# A case study in recognition: a helical minibinder on a DUF4440 domain

The most distinctive residue of this site is a lysine, a positive charge on a β-sheet surface that is otherwise largely greasy. It belongs to a DUF4440 domain-containing protein from Bacteroidota, and the binder facing it is a 71-residue minibinder. Structures and outcomes alike are computed here, not measured: each complex is modelled, and its interface is judged from the model.

Target sequence: MRFVLYLILLTAPLTALRAQQPETAIKALLEQQIKGWNQGNLETFMQTYWQSDSLVFIGKHGPTYGWQKTLDRYKQSYPDTAAMGKLNFNLLEIRPLSSEVYFVVGKWHLQRTAGDMEGHFTLIIKKIKGAWKIIADHSS

Starting binder sequence: SEKERKKRKKTLEMQLEAVQETLQGTQMLRAAIMQNDAFGGDKKAIVKALSDRITALSASEYALQRQLQAL

Computed backbone of the complex, before any changes:
């Protein structure tokens, strides 16, 4: 009786698990990013980014290098919750470049009383010390 | 009709501007990564993915420019 139950628990396919885990984790990371933004908390939003001086962010005003400089720039561009609005993403492409590096393309939209904003993003996301982080970002 | 032509022209102009902005930003991202040793062994795959995207965006730009020219 006990031996039959153990056999049933061991039949999960390895390939299905492998294929679903990284993409699911990438979507969860981006959902975490949206939640942090929609709470009005730029520090929480920035936890999804690689906390390194080597972080690359390409925005409207050109490149910003480093996690702290990128946070400071977000604070300058979005000084309050009215400026931040409500964020949503439409993911257009999620593609592995390796087992630990993903390429993501999507659209962002900010709902704001002063007028909506929208654009595109391209992200490079890497697994670093067991956690997925955005290491390079172009947002138009 | 003239109304349809004006609407299509406005739509194409908006699409072209968006593609051109994305193309410029993607080119800047590739250049920044190429210059940065911190990406290590991942640099080659990342640069290839960005180069492929630049090629696709350039083709889209060209197609939109052709459609505007034909109006």
């Amino acid at each position: 009786m006990r031996f039959v139950l153990y056999l049933i628990l061991l039949t999960a396919p390895l390939t299905a698990l492998r294929a679903q885990q990284p993409e699911t984790a990438i979507k969860a990371l981006l959902e975490q990013q949206i939640k942090g933004w929609n709470q009005g908390n730029l520090e929480t939003f920035m936890q999804t980014y690689w906390q390194s001086d080597s972080l690359v962010f390409i925005g409207k005003h050109g490149p910003t290098y480093g996690w702290q400089k990128t946070l400071d720039r977000y604070k300058q561009s979005y000084p309050d919750t009215a400026a931040m609005g409500k964020l949503n993403f439409n993911l257009l492409e999620i593609r592995p470049l390796s087992s630990e590096v993903y390429f993501v393309v999507g659209k962002w939209h900010l709902q704001r009383t002063a007028g909506d904003m929208e654009g595109h993003f391209t992200l490079i996301i890497k697994k670093i010390k067991g956690a997925w982080k955005i290491i390079a970002d172009h947002s138009s | 009709s003239e109304k349809e032509r004006k609407k299509r022209k406005k739509t194409l102009e908006m699409q072209l501007e968006a593609v051109q902005e994305t193309l410029q930003g993607t080119q800047m991202l590739r250049a920044a990564i190429m210059q940065n040793d911190a990406f290590g062994g991942d640099k080659k795959a990342i640069v290839k993915a960005l180069s492929d995207r630049i090629t696709a965006l350039s083709a889209s730009e060209y197609a939109l420019q052709r459609q505007l020219q034909a109006l």

The lysine is Lys126 of the target. In the starting model the binder's Asp42, on helix 2, forms a salt bridge with it and also lies against the target's Val101. Further along helix 2, Ile46 covers the target's Val101 and Ile124, Ala49 meets Leu97 and Phe103, and Arg53 rests on Phe103 and Val105. On helix 1, the binder's Met28 and Leu29 reach the target's Ile58, and Ala32 reaches Tyr65. In the loop between the helices, Phe39 sits on the target's Val56, Ile135 and Ala136. Each design below alters the parent sequence, meaning the best one so far.

## Helix 2 over Leu97 and Phe103

The first design is p.Ile33Leu/p.Asn36Ser/p.Ala49Ile. It comes out far behind in the prediction, so the parent sequence stays. The binder's Ile49 keeps Ala49's contacts with the target's Leu97 and Phe103 and adds Arg95, while Arg53 gains a salt bridge with the target's Glu93. In the loop, the Asn36 side chain had hydrogen-bonded to the backbone of the target's Ser54, and Ser36 makes no steady contact. Serine's shorter side chain may not reach, though the three substitutions cannot be separated.

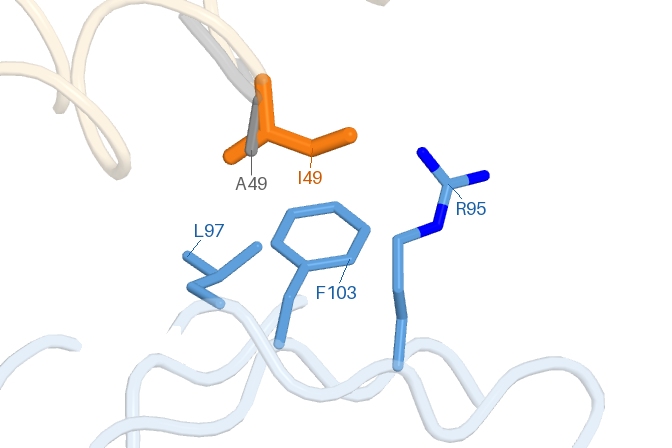
Close-up of p.Ala49Ile, with the old side chain gray, the new one orange and the target's Arg95, Leu97 and Phe103 blue. In every panel, a dashed line is a polar contact in that particular model; the description keeps to bonds found in a majority of the models.

With p.Thr22Ile/p.Leu50Pro, the complex is predicted to be strongly destabilized, and neither substitution is kept. In the parent sequence, the binder's Thr22 lightly touches the target's His120, His138 and Ser140, and Leu50 grazes Phe103 and Thr122. The model of the new complex is too uncertain for its contacts to be read. Proline generally disturbs a helix, which may be part of the trouble at position 50.

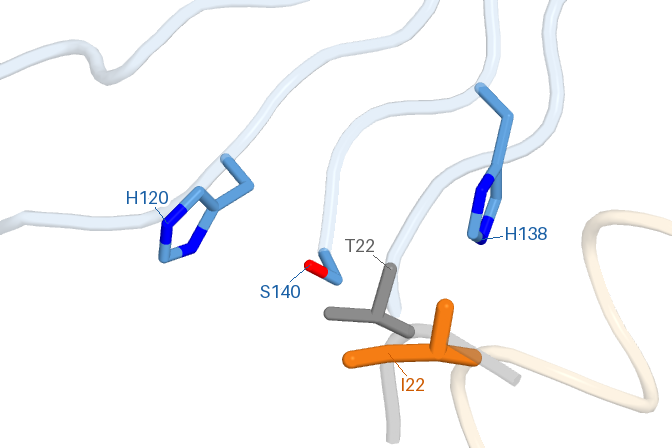
Close-up of p.Thr22Ile, with the target's His120, His138 and Ser140.

The design p.Met28Trp/p.Ala32Met/p.Ala49Phe ranks far lower than the parent sequence, which again stands. The binder's Trp28 keeps the target's Ile58 and Gly62 but loses Pro63. Met32 extends from Tyr65 to Val56, Ile58 and Pro63 as well, and Phe49 adds Arg95 to Leu97 and Phe103. Arg53 trades Val105 for a salt bridge with Glu93. Contacts are gained overall, yet the prediction worsens; three larger side chains may simply crowd the interface.

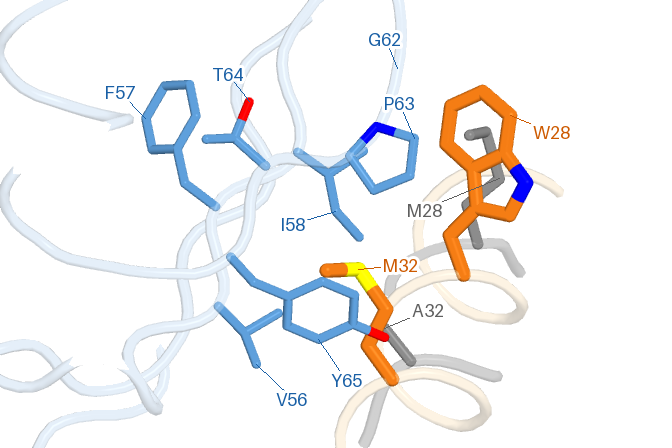
Close-up of p.Met28Trp and p.Ala32Met, with the target's Val56, Ile58, Gly62, Pro63 and Tyr65 among the residues drawn.

## The loop and its flanking helices

For p.Phe39Leu/p.Leu50Tyr, predicted affinity is plainly lower, and the parent sequence is retained. The binder's Phe39 had covered the target's Val56, Ile135 and Ala136; Leu39 keeps none of that packing, and only its backbone hydrogen-bonds to Lys126. Tyr50, by contrast, settles on Phe103, Thr122 and Ile124 and hydrogen-bonds to Thr122. Elsewhere Met28 loses Ile58, and Arg53 exchanges Phe103 and Val105 for Thr122. The lost aromatic packing at 39 may outweigh the gains at 50.

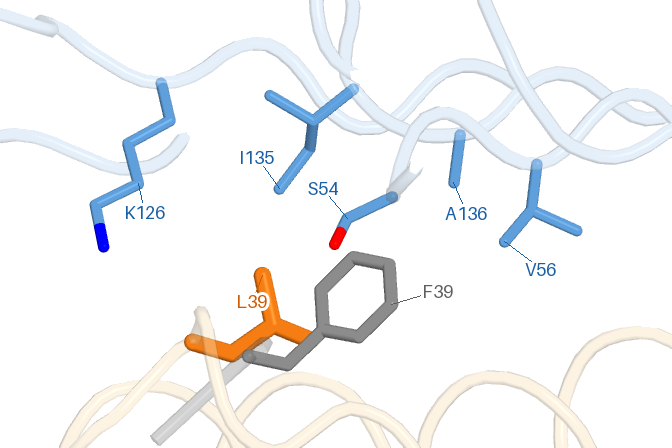
Close-up of p.Phe39Leu, with the target's Ser54, Val56, Lys126, Ile135 and Ala136.

The design p.Gly25Ser/p.Met28Ser/p.Ala49Gln falls far behind in the prediction, and nothing is carried forward. The binder's Ser25 gains a hydrogen bond to the target's Thr122 and a contact with His138. Ser28, however, only grazes Ile58 and His138 where Met28 had held Ile58, Gly62 and Pro63, and Gln49 keeps Leu97 but not Phe103. The whole pose shifts, and Ala32 loses Tyr65. A short polar serine is probably a poor replacement for methionine on this greasy patch.

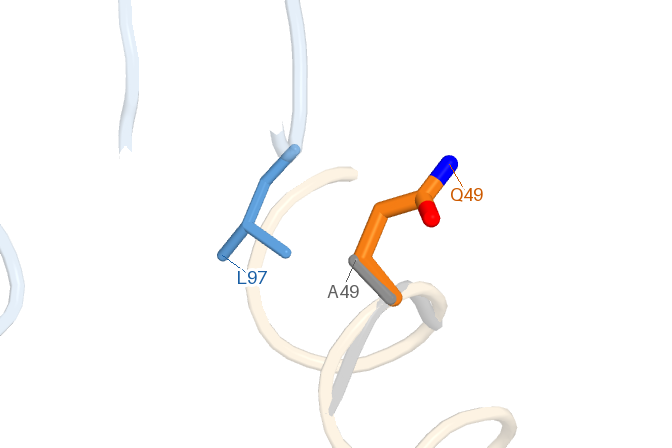
Close-up of p.Ala49Gln, with the old binder laid onto the new pose and the target's Leu97 drawn.

In p.Glu21Trp/p.Ile46Leu/p.Arg53Trp, the complex is predicted to be much less stable, so the parent sequence remains. The binder's Trp21 now lies on the target's His120. Leu46 touches Val101, Ile124 and Ile135 only lightly, where Ile46 had packed firmly on the first two. Trp53 keeps Phe103 but swaps Val105 for Arg95, and Ala32 loses Tyr65. These changes do not clearly account for so large a drop.

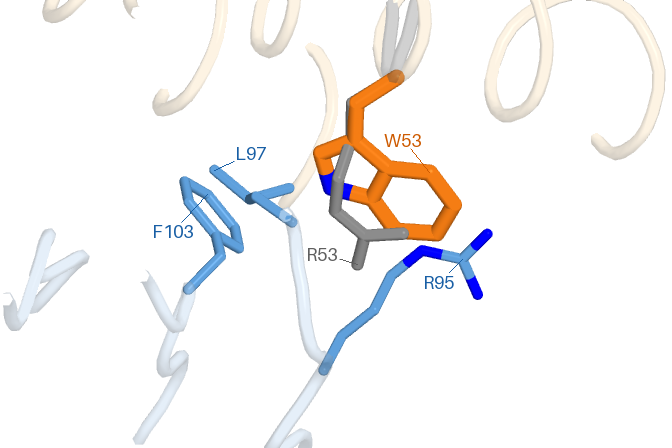
Close-up of p.Arg53Trp, with the old binder laid onto the new pose and the target's Arg95, Leu97 and Phe103 drawn.

## Helix 1 beside Asp137 and His138

The pair p.Thr22Ala/p.Leu29Met comes out ahead in the prediction, and both substitutions enter the parent sequence. The binder's Met29 keeps Leu29's contacts with the target's Asp137 and His138 and exchanges Ile58 for Ala136. Ala22 retains only a light touch on His138. In the loop, Asn36 hydrogen-bonds to Ser54 and Phe39 adds Trp50, while Ala49 loses Phe103. Methionine's flexible, greasy side chain may suit this mixed surface, but the gain cannot be assigned to either substitution alone.

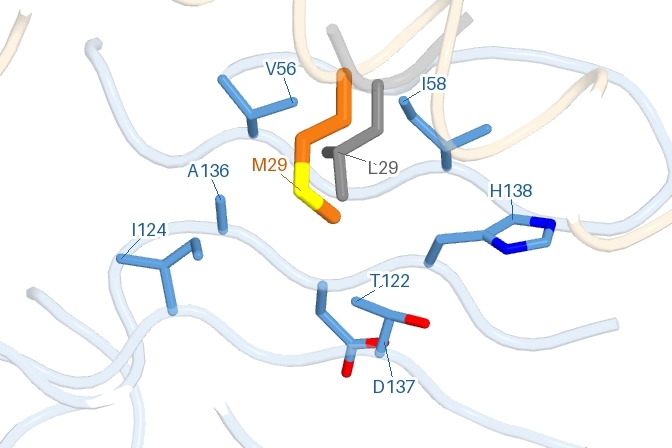
Close-up of p.Leu29Met, with the target's Val56, Ile58, Ala136, Asp137 and His138 among the residues drawn.

Built on that parent, p.Ala18Gly/p.Leu50Tyr ranks level with it and is not adopted. Position 18 has no steady target contact before or after. The binder's Tyr50 rests firmly on the target's Phe103 and Ile124, which Leu50 had only grazed. Met29 gains Val56 and Ile58, but Ala32 loses Val56 and Arg53 loses Phe103. Gains and losses may roughly cancel.

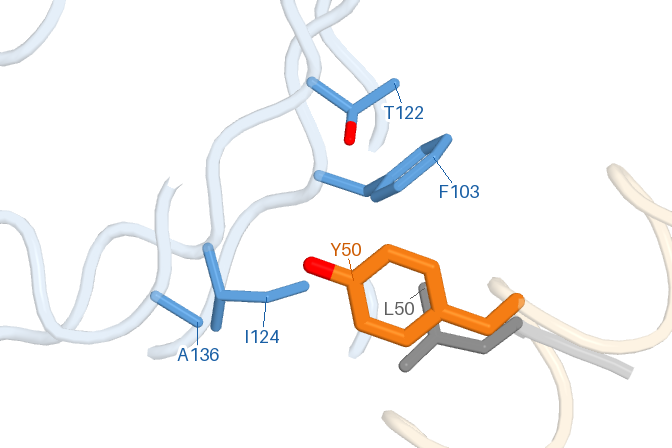
Close-up of p.Leu50Tyr, with the target's Phe103, Thr122, Ile124 and Ala136.

With p.Glu21Ala/p.Arg53Tyr, predicted affinity is far lower, and the parent sequence is unchanged. The binder's Glu21 had lain against the target's Ser140; Ala21 meets His120 instead. Tyr53 keeps Phe103 but trades Val105 for Arg95. The pose shifts, costing Ala32 its contacts with Val56 and Tyr65 and Asn36 its hydrogen bond to Ser54. Those losses may explain the result, though they do not show which substitution causes it.

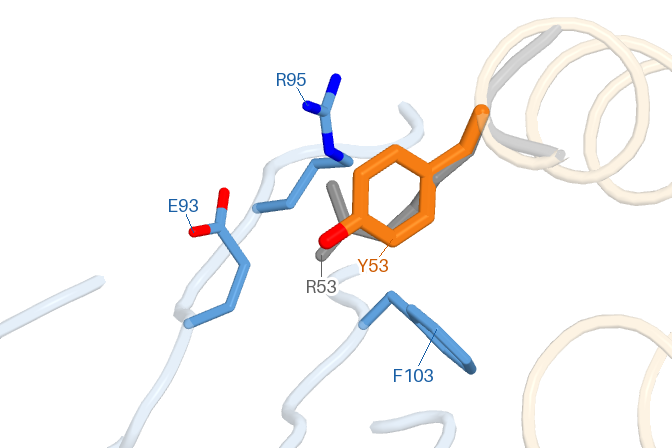
Close-up of p.Arg53Tyr, with the old binder laid onto the new pose and the target's Glu93, Arg95 and Phe103 drawn.

The design p.Ile46Leu/p.Leu50Ile is predicted to leave stability about the same, and the parent sequence is kept. The binder's Leu46 touches the target's Val101, Ile124 and Ile135 lightly, while Ile50 lies firmly on Ile124. The pose shifts, bringing Glu17 and Glu21 onto His120 as Asp42 loses Val101. Both substitutions exchange one greasy side chain for another of equal size, which may be why little changes.

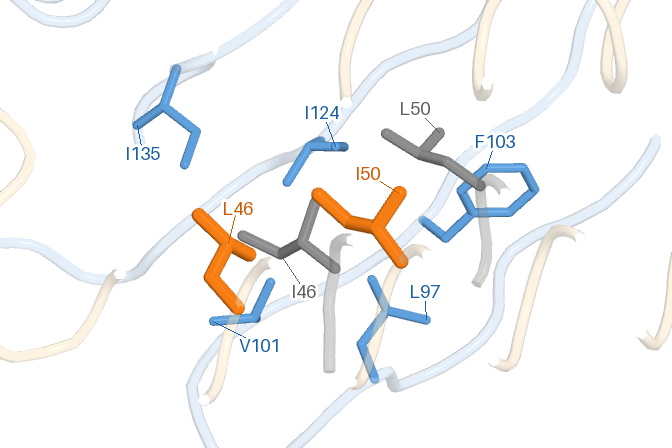
Close-up of p.Ile46Leu and p.Leu50Ile, with the target's Leu97, Val101, Phe103, Ile124 and Ile135.

For p.Thr26Ser/p.Met29Gln, the complex ranks far lower, and neither substitution is carried forward. The binder's Ser26 loses a light touch on the target's His138. Gln29 reaches Ile58 but gives up Ala136, Asp137 and His138, even as Met28 gains Gly62 and Pro63. Glutamine is about as long as methionine but polar, so it may pay more to be buried here.

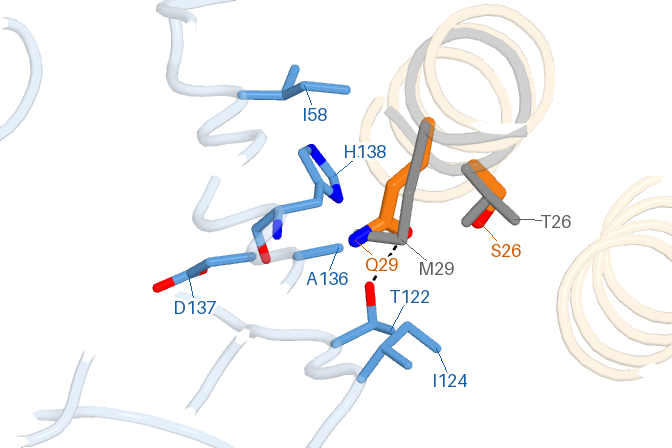
Close-up of p.Thr26Ser and p.Met29Gln, with the target's Ile58, Ala136, Asp137 and His138 among the residues drawn.

## The Arg95 edge and the Phe103 strand

The design p.Ala18Ile/p.Ala49Glu comes out plainly behind in the prediction, leaving the parent sequence in place. The binder's Ile18 gains the target's His120. Glu49 forms a salt bridge with Arg95 and contacts Leu97 and Phe103, and Arg53 pairs with Glu93. Despite these additions the ranking drops; placing a charge against greasy Leu97 and Phe103 may cost more than the salt bridge returns.

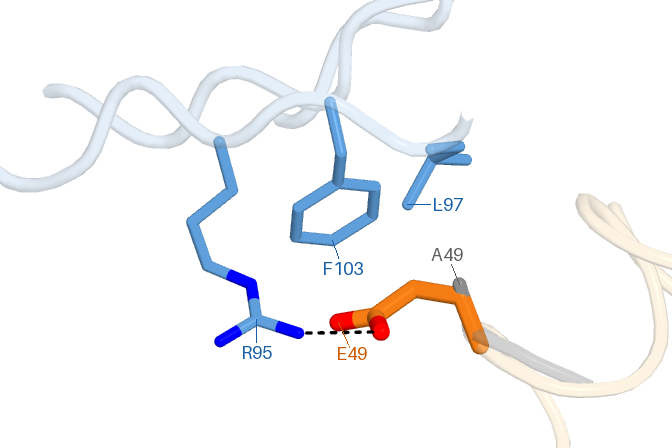
Close-up of p.Ala49Glu, with the target's Arg95, Leu97 and Phe103.

In p.Ala18Val/p.Ala49Ser/p.Arg53Phe, the complex is predicted to be strongly destabilized, and the parent sequence stands. The binder's Ala49 had met the target's Leu97, and Arg53 had covered Phe103 and Val105. The new model does not place the binder reliably, so no contact can explain the result.

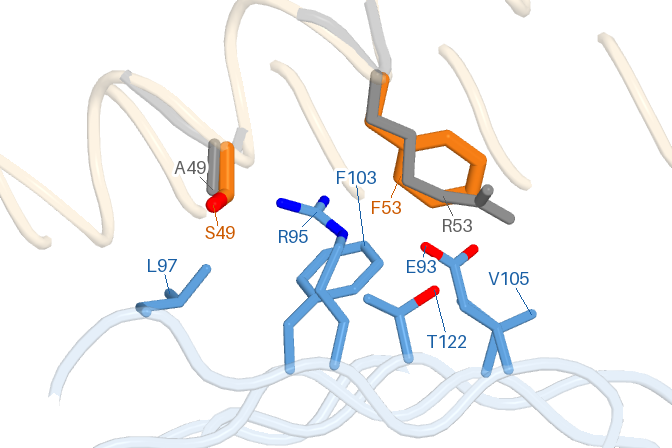
Close-up of p.Ala49Ser and p.Arg53Phe, laid onto the earlier design's pose, with the target's Arg95, Leu97, Phe103 and Val105 among the residues drawn.

With p.Ala38Arg/p.Ala45Glu, predicted affinity is plainly lower, and the parent sequence is retained. The binder's Arg38 hydrogen-bonds to the target's Ser54 through its backbone, so the new charged side chain has no listed role. Glu45 loses Ala45's light touch on Leu97. The pose shifts, and Asn36 loses Ser54 while Asp42 loses Val101. A charge facing Leu97 is a plausible handicap.

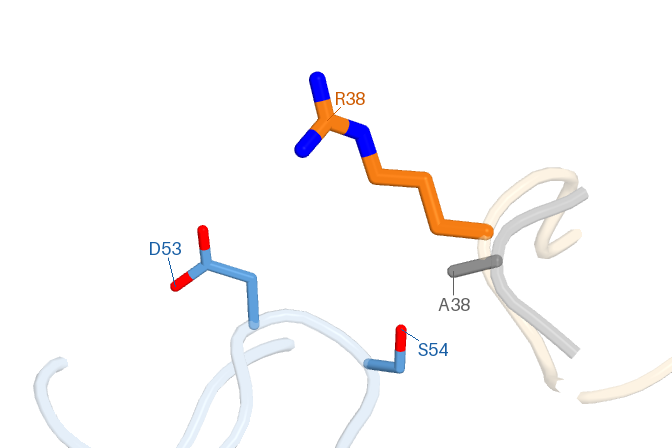
Close-up of p.Ala38Arg, with the old binder laid onto the new pose and the target's Asp53 and Ser54 drawn.

The triple p.Thr26Ser/p.Leu50Tyr/p.Arg53Tyr ranks higher, and all three substitutions join the parent sequence. The binder's Tyr50 lies on the target's Phe103, Thr122 and Ile124 and hydrogen-bonds to Thr122. Tyr53 covers Phe103, Val105 and Thr122, while Ser26 touches His138 as lightly as Thr26 did. Met29 gains Val56 and Ile58, though Asn36 loses Ser54 and Phe39 loses Trp50. Tyrosine's aromatic ring and polar hydroxyl may both suit this mixed strand surface.

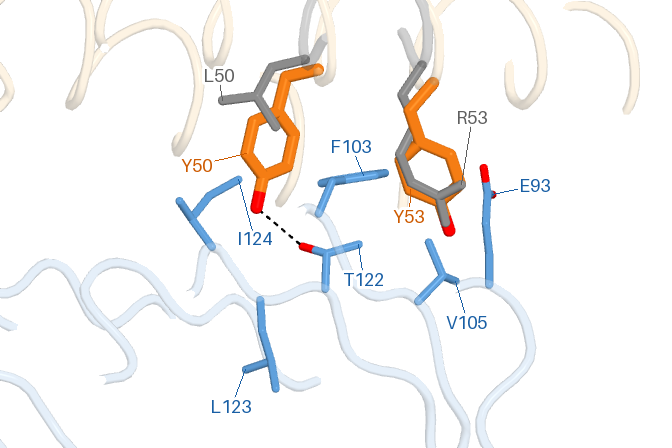
Close-up of p.Leu50Tyr and p.Arg53Tyr, with the target's Phe103, Val105, Thr122 and Ile124 among the residues drawn.

## Around Lys126

The design p.Ala22Asn/p.Asp42Leu comes out even with the parent sequence in the prediction and is not adopted. The binder's Asn22 gains the target's His120. Leu42 still lies against Val101 and Lys126 but gives up the salt bridge. Leucine's greasy packing may compensate for the lost charge pairing.

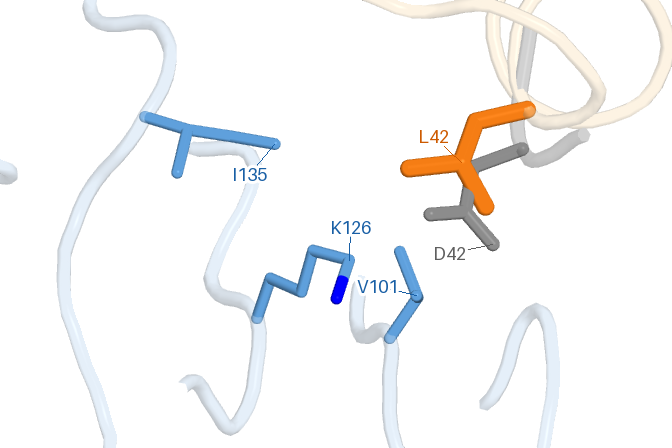
Close-up of p.Asp42Leu, with the target's Val101, Lys126 and Ile135.

For p.Asp42Asn/p.Ala49Pro, the complex is predicted to be far less stable, and the parent sequence holds. The binder's Asn42 only grazes the target's Val101 and loses Lys126 altogether. Pro49 keeps Leu97 and Phe103, yet Tyr53 loses both Phe103 and Val105. A proline within helix 2 may disturb the residues that follow it.

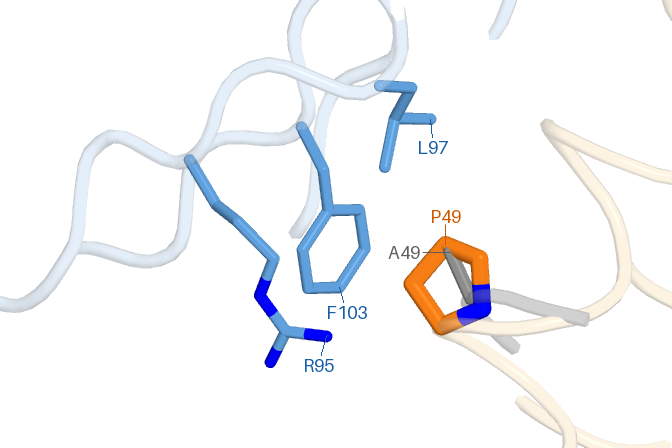
Close-up of p.Ala49Pro, with the target's Arg95, Leu97 and Phe103.

The best design overall is therefore the parent sequence carrying p.Thr22Ala, p.Thr26Ser, p.Leu29Met, p.Leu50Tyr and p.Arg53Tyr, which is predicted to bind better than the starting binder.

Final binder sequence: SEKERKKRKKTLEMQLEAVQEALQGSQMMRAAIMQNDAFGGDKKAIVKAYSDYITALSASEYALQRQLQAL

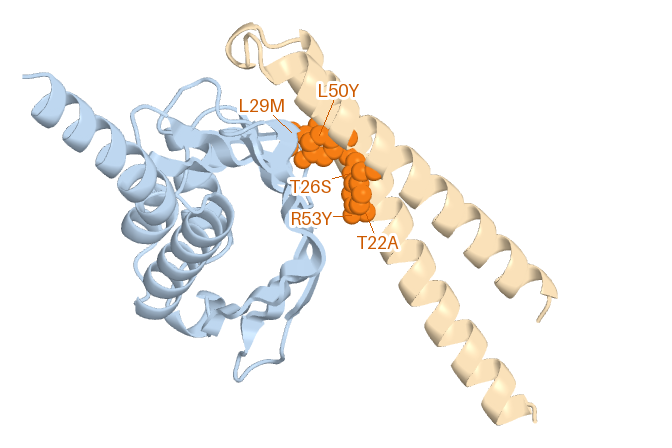
The whole final complex, with the target pale blue, the binder pale orange and the side chains that differ from the start shown as orange spheres.

## What this target wants from a binder

The predictions favor a greasy helix 1 face, with methionine at 28 and 29 over the target's Ile58 and its neighbors. Serine at 28 and glutamine at 29 both appear in designs that fall far behind, as does bulky tryptophan at 28. In the loop, phenylalanine at 39 is the better-supported choice over Val56 and Ile135.

On helix 2, position 49 favors a small alanine against Leu97 and Phe103. Larger, polar, charged and proline replacements all rank lower, though always alongside other substitutions. Position 46 suits a greasy side chain; leucine there holds level in one design and falls behind beside two tryptophans. At 42, aspartate pairs with Lys126, but leucine ranks level, so the salt bridge does not look essential.

Tyrosines at 50 and 53 work together in the best design. Tyr50 alone of the two gives mixed results, and Tyr53 without it falls far behind, each time with another substitution present. Proline within helix 2 is best avoided, as are charges facing Leu97. Because every design combines substitutions, these remain leanings of the predictions, and extra contacts alone do not guarantee a better rank.